# Mutating a nanobody against a YlxR domain-containing protein from Thermus

The target, a YlxR domain-containing protein from Thermus: MRHVPLRMCVACRRRRPKGELLRILMTPEGFRLDPTGKLPGRGAYVCPDNPDCWAEKKLRRFAGARAKALSEALWAHLGGKDGQSTHLPAG

The starting nanobody, numbered sequentially: QVQLQESGGGLVQAGGSLRLSCAASGRTDSIFSMGWYRQAPGKERELVATIMNIGYTIYADSVRGRFTIARDNAKNTVYLQMNSLNPEDTAVYYCNAYVYNRETRKGYDYWGQGTQVTVSS

Here is the predicted structure of the unmutated complex.
């Protein structure tokens, strides 16, 4: 049996390999994005490649009253108003 | 309406390298992400790598550390550098562009015609 660690996106509820998902940490001050996956603590996961998963409506079951703030953080981190002018990173 | 032109596929020995390219044209200003998927005979199409317009990248576990995706925003072109190839990487590789409209919450995928990559032992 192949061991591919899967996690569920909190928005669309699809199961995907963990490495394809963006990790979110739950802290007393709110949610923090953990793109490296290296921060300590229990996390949740969201699709970084599907903007519909960042909609406040889709996040409400997971985040409750914090869904709007989480949606805005995801859009700010991943949606990029100026992304087309950003130099592409090497790998 | 996005058109994708792929290049760079071919036959290579195990341990070798190939570089795939995909140029986008048409209404490219609305592209959210570009990437590569692959499909081997008898298998479902699977994600290989994707890069968002802000530079965030995703890799499938099977290729992480061996493949690198990069995007040249000025040319609307993505590249996939494939190193340390093995026979399990044999597949048709498809370029993808994803367009998303935040107001309507509707997204559209556009696909290239595919380019064959064959890795011999």
């Amino acid at each position: 049996m192949r061991h591919v660690p899967l996690r569920m996106c909190v928005a669309c509820r699809r199961r995907r390999p963990k490495g394809e998902l963006l990790r979110i940490l739950m802290t007393p001050e709110g949610f923090r994005l953990d793109p490296t996956g290296k921060l300590p603590g229990r996390g949740a996961y969201v699709c970084p490649d599907n903007p519909d998963c960042w909609a406040e409506k889709k996040l409400r079951r997971f985040a409750g009253a914090r869904a709007k703030a989480l949606s805005e953080a995801l859009w700010a981190h991943l949606g990029g108003k100026d992304g087309q002018s950003t130099h592409l990173p090497a790998g | 309406q996005v058109q994708l032109q792929e290049s760079g596929g071919g036959l290579v020995q195990a341990g070798g390298s190939l570089r795939l390219s995909c140029a986008a044209s048409g209404r490219t200003d609305s592209i959210f992400s570009m990437g590569w998927y692959r499909q081997a005979p008898g298998k479902e199409r699977e994600l290989v790598a994707t890069i968002m317009n802000i530079g965030y990248t995703i890799y499938a576990d099977s290729v992480r550390g061996r493949f690198t995706i990069a995007r040249d925003n000025a040319k609307n072109t993505v590249y996939l550098q494939m190193n340390s190839l093995n026979p399990e990487d044999t597949a048709v590789y498809y370029c993808n562009a994803y367009v998303y409209n935040r107001e309507t919450r509707k997204g559209y995928d556009y696909w290239g015609q595919g380019t064959q990559v064959t890795v011999s032992s």

All structures and changes in binding described here are computational predictions, and none has been confirmed by measurement.

1. What happens when D29M replaces an acidic side chain in the nanobody's CDR1 with a hydrophobic one? Computed binding goes down sharply. Asp29 has no steady contact with the target, yet the mutant cannot be placed reliably. The contacts do not explain this loss, and the starting design remains the template.

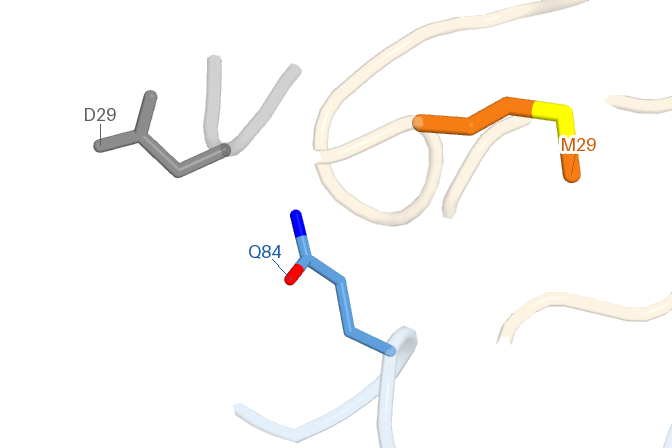
D29M is overlaid on the earlier pose beside target Gln84, with the old side chain gray, the new one orange and the target blue. Dashes in these pictures mark polar contacts in a single prediction; the discussion ignores those that don't recur across predictions.

2. How does D29S/Y56V/Y59H fare, changing the same aspartate and two CDR2 tyrosines? This mutant is far less likely to bind, by the model, and its position on the target is uncertain. In the template, Tyr56 rests against target Leu22, Pro48 and Leu78, while Tyr59 only grazes target Gly19 and Glu20. Valine may be too short to cover Tyr56's hydrophobic patch, though the three effects cannot be separated.

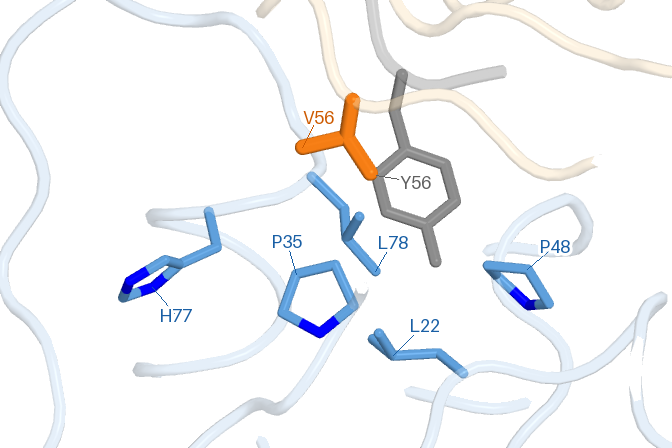
Y56V is shown with target Leu22, Pro35, Pro48, His77 and Leu78.

3. What does R102Q do by removing a positive charge from CDR3? It is expected to reduce affinity greatly, and no convincing complex emerges. Binder Arg102 lies against target Trp75. Arginine's flat, charged tip pairs well with aromatic rings, and the shorter, neutral glutamine probably cannot match it.

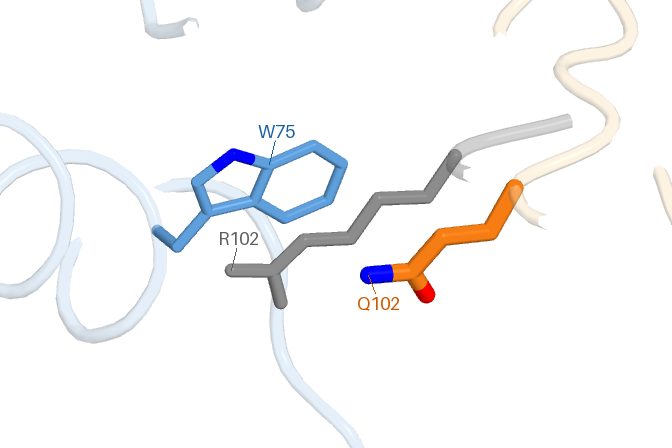
R102Q is overlaid on the earlier pose next to target Trp75.

4. And if Y98D puts an acid in CDR3? Computed binding falls steeply, with no dependable placement. Binder Tyr98 sits against target Pro51, a common pairing of rings. Aspartate offers little nonpolar surface and might also be repelled by nearby target Asp49.

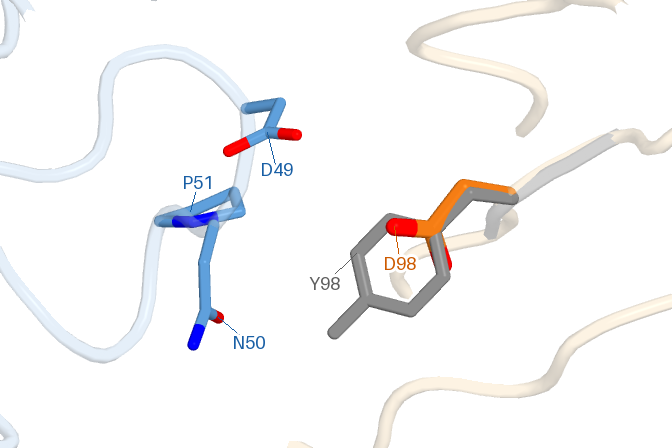
Y98D is overlaid on the earlier pose with target Asp49, Asn50 and Pro51.

5. What comes of Y100M, which trades a CDR3 ring for a flexible chain? By the model, binding becomes much less likely, and the pose is unresolved. Binder Tyr100 touches target Pro51, Asp52 and Trp75 and hydrogen-bonds to that aspartate. Methionine is hydrophobic but has neither ring nor hydroxyl, so it presumably cannot do both jobs.

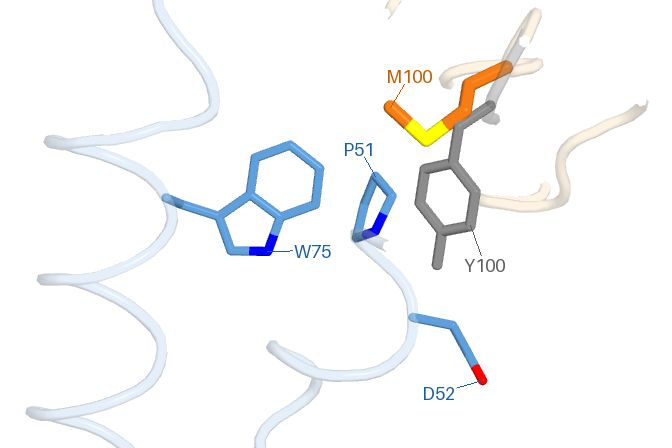
Y100M is overlaid on the earlier pose among target Pro51, Asp52 and Trp75.

6. Where does I58T/Y98E/R102M lead, altering CDR2 and CDR3 together? A large drop in affinity is expected, and the mutant finds no clear position. Binder Ile58 normally meets target Glu20, Pro48 and Asp49. The other two mutations remove the partners of target Pro51 and Trp75, as mutants 4 and 3 do, so the threonine need not be at fault.

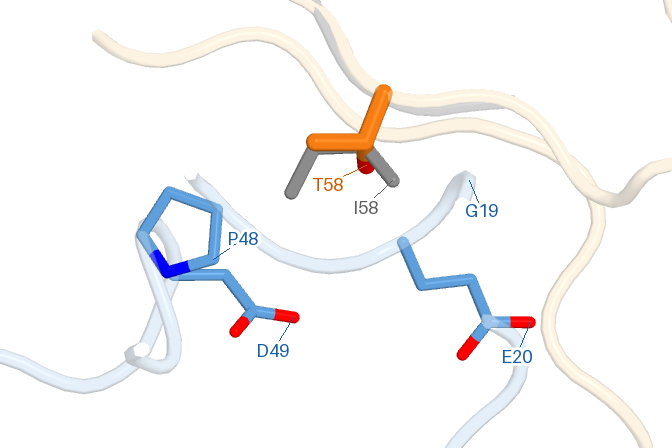
I58T is overlaid on the earlier pose with target Gly19, Glu20, Pro48 and Asp49.

7. What if I54S makes a CDR2 side chain small and polar? This is expected to enhance affinity. Binder Ile54 leans on target Leu78 and Gly80, whereas serine keeps the Leu78 contact and hydrogen-bonds to that residue's backbone. Binder Tyr56 also gains contact with target His77. Exposed backbone near the end of this target helix appears to suit a small hydroxyl better than a branched hydrocarbon. The mutant becomes the template.

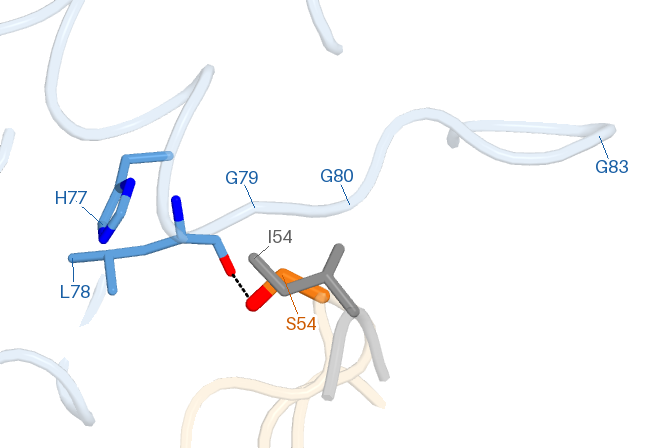
I54S is shown with target His77, Leu78, Gly79, Gly80 and Gly83.

8. How does the new template respond to N53L/S54N/R105K, in CDR2 and CDR3? Computed binding goes far down. Binder Leu53 settles against target Gly80 and Lys81, and Asn54 bonds to the backbone of target His77 instead of Leu78. Binder Arg105 forms a salt bridge with target Asp52, but lysine scarcely reaches that acid, and binder Tyr100 loses its packing there too. A weaker hold on Asp52 is a plausible cause, although no mutation is isolated.

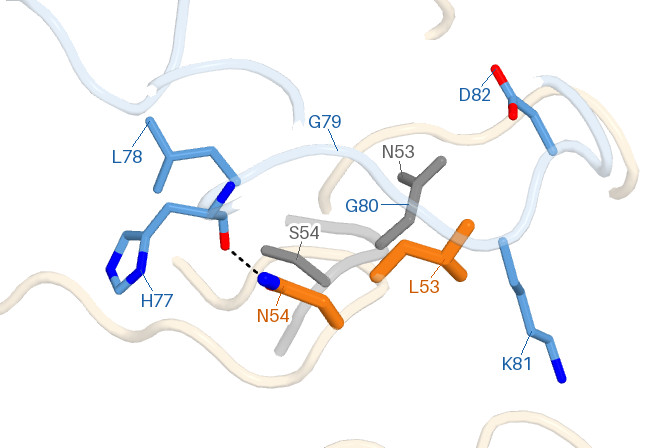
S54N and N53L are shown along the target stretch from His77 to Asp82.

9. What is the effect of T104S, which trims a methyl group from CDR3? Computed binding stays about the same. Neither threonine nor serine makes steady contact with the target, which probably explains the indifference. The template keeps Thr104.

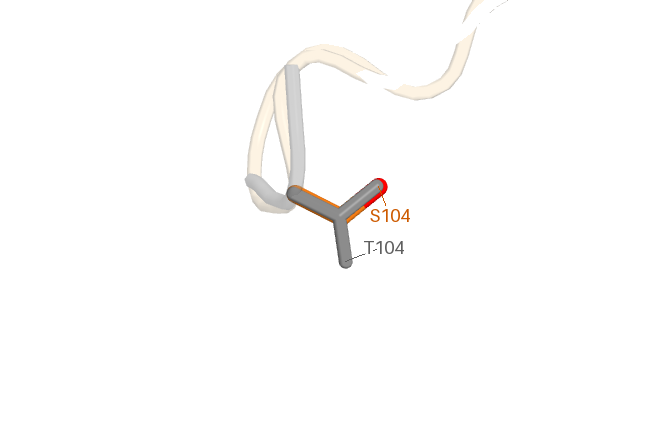
T104S is shown with no target residue close enough to draw.

10. What about F32S/I58V/T104S, which shrinks a side chain in each CDR? This mutant is more likely to bind, by the model. Binder Phe32 contacts target Asp49, Pro51 and Trp54, while serine merely brushes target Asp82. Binder Val58 keeps its contact with target Pro48 and exchanges Asp49 for Glu20, and binder Ser54 gains a hydrogen bond to the backbone of target His77. Less bulk may let CDR2 seat better. T104S does little alone, so F32S, I58V or both are the likelier cause. All three enter the template.

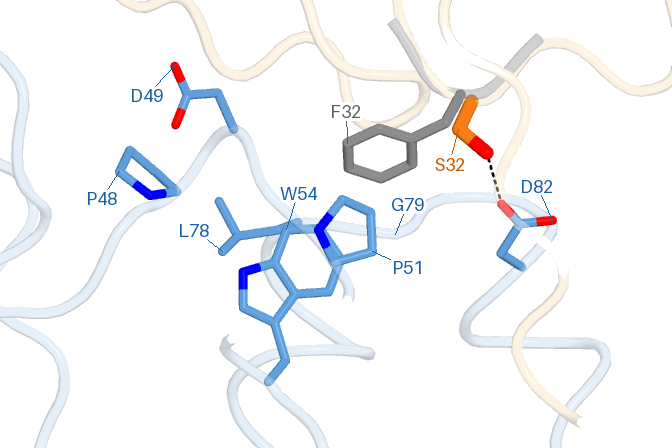
F32S is shown with target residues including Asp49, Pro51, Trp54 and Asp82.

11. In this setting, what follows when S54I restores the original isoleucine? Affinity is expected to fall greatly, and the complex is no longer well defined. Isoleucine's side chain cannot make serine's hydrogen bonds to the backbone of target His77 and Leu78. With binder Phe32 gone, the interface may depend more heavily on those bonds.

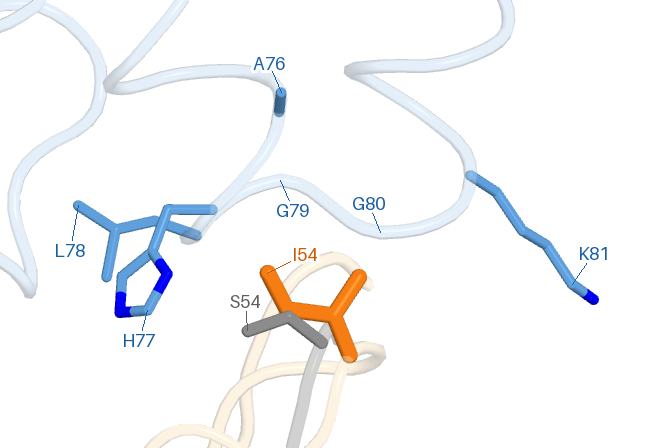
S54I is overlaid on the earlier pose beside target Ala76 through Lys81.

12. How does T50W turn out, placing a large ring in CDR2? The model makes this mutant much less likely to bind and gives it no trustworthy pose. Binder Thr50 only skims target Asp49. A light contact need not mean spare room, however, and tryptophan may crowd target Pro48 and Asp49.

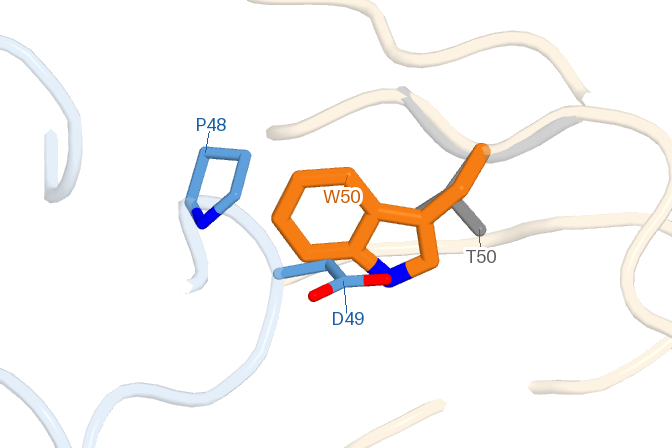
T50W is overlaid on the earlier pose with target Pro48 and Asp49.

13. What results from S32A/T50Y/S54R, across CDR1 and CDR2? Computed binding drops a long way, and the placement is uncertain. Binder Ser32 has little contact to lose, but tyrosine adds bulk near target Asp49, and arginine replaces the hydroxyl suited to the backbone of target His77 and Leu78. Either could be responsible, judging from mutants 11 and 12.

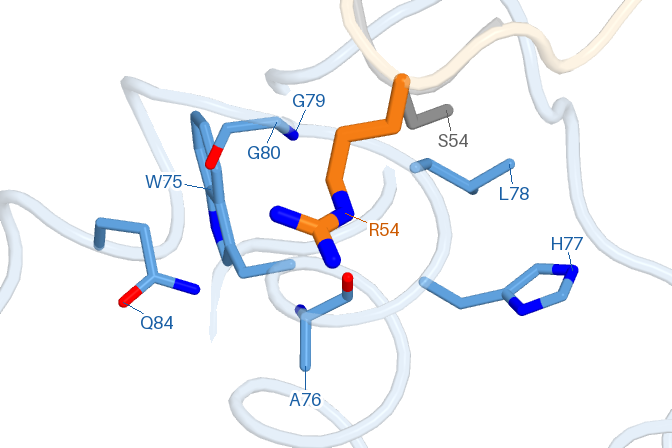
S54R is overlaid on the earlier pose near target Trp75 through Gly80.

14. What happens when T50D/Y56K/R105Y redistributes charge over CDR2 and CDR3? It is expected to reduce affinity severely, with no settled pose. The new aspartate would lie near target Asp49, the lysine would face the largely hydrophobic patch around target Leu22 and Leu78, and tyrosine cannot keep the salt bridge to target Asp52. Each looks unfavorable, but their shares are unknown.

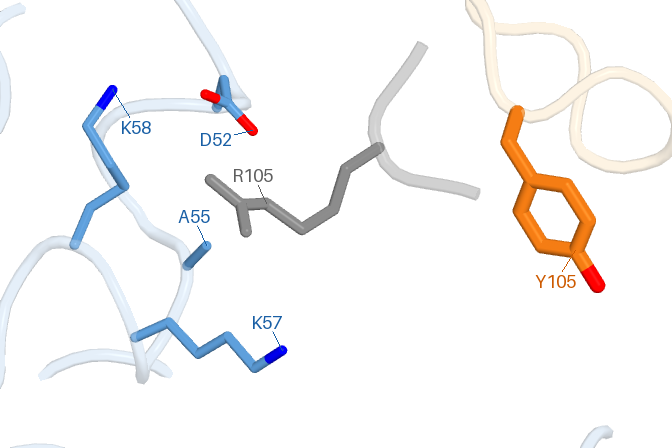
R105Y is overlaid on the earlier pose with target Asp52, Ala55, Lys57 and Lys58.

15. How does N53H/S54I/Y59F do, with every mutation in CDR2? Binding is far less likely, by the model, and no reliable arrangement appears. Binder Asn53 and Tyr59 touch the target only lightly. S54I removes the side chain that bonds to the target backbone and is damaging alone, so this result says little about the other two.

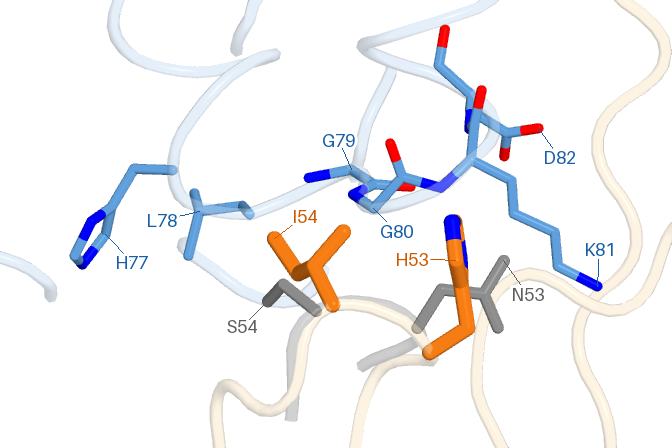
S54I and N53H are overlaid on the earlier pose beside target His77 through Asp82.

16. What if Y100H gives CDR3 a smaller aromatic ring? Computed binding again goes down sharply, leaving the pose in doubt. Histidine can form hydrogen bonds, but it may be unable to reach target Asp52 while covering Pro51 and Trp75. Together with Y100M, this suggests that tyrosine's particular length and shape matter.

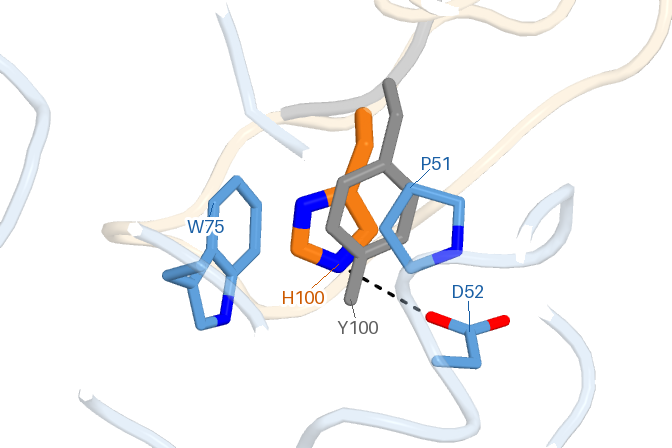
Y100H is shown with target Pro51, Asp52 and Trp75.

17. Where does T50H/Y98F/Y100A, in CDR2 and CDR3, leave the nanobody? Its affinity is expected to be much lower, and it adopts a different pose. Binder Phe98 still meets target Pro51, but Ala100 only grazes target Asp49, and binder His50 now lies against target Trp75. Losing Tyr100 may drive the shift, though the other mutations could contribute.

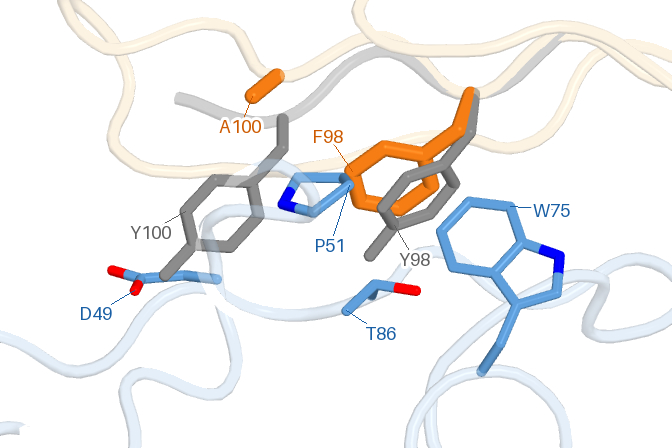
Y100A and Y98F are shown with target Asp49, Pro51, Trp75 and Thr86, with the old binder overlaid on the new pose.

The best design is mutant 10, which carries F32S/I54S/I58V/T104S relative to the start: QVQLQESGGGLVQAGGSLRLSCAASGRTDSISSMGWYRQAPGKERELVATIMNSGYTVYADSVRGRFTIARDNAKNTVYLQMNSLNPEDTAVYYCNAYVYNRESRKGYDYWGQGTQVTVSS

Its computed binding is far above that of the starting nanobody, and its interface is predicted with moderate confidence.

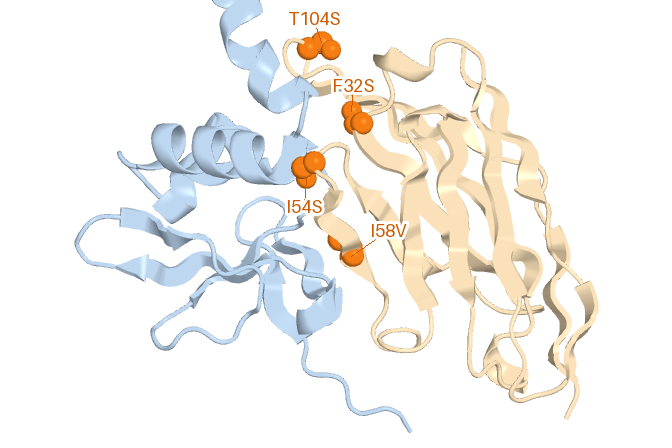
The whole final complex is shown with the target pale blue, the binder pale orange and the side chains that differ from the start as orange spheres.

In CDR3, the predictions favor an aromatic Tyr98 against target Pro51, and Tyr100 spanning target Pro51 and Trp75 while hydrogen-bonding to Asp52. They favor Arg102, which lies on target Trp75 and, in the final design, forms a salt bridge with target Glu72. Binder Arg105 bridges to target Asp52 despite nearby Lys57 and Lys58, and seems worth keeping, though it is never mutated alone.

In CDR2, they favor a small hydroxyl at position 54 for the backbone of target His77 and Leu78, and probably the broad ring of Tyr56 over target Leu22, Pro48 and Leu78. Smaller side chains at binder positions 32 and 58 are favored in combination. Binder Leu47, Met52 and Arg64 meet target Glu20, Asp49 and Gly19 respectively, but remain untested. The predictions argue against bulk at binder position 50, isoleucine at 54, an acid at 98, and replacing Tyr100 or Arg102. Even binder Asp29, which has no steady contact, appears safer left alone.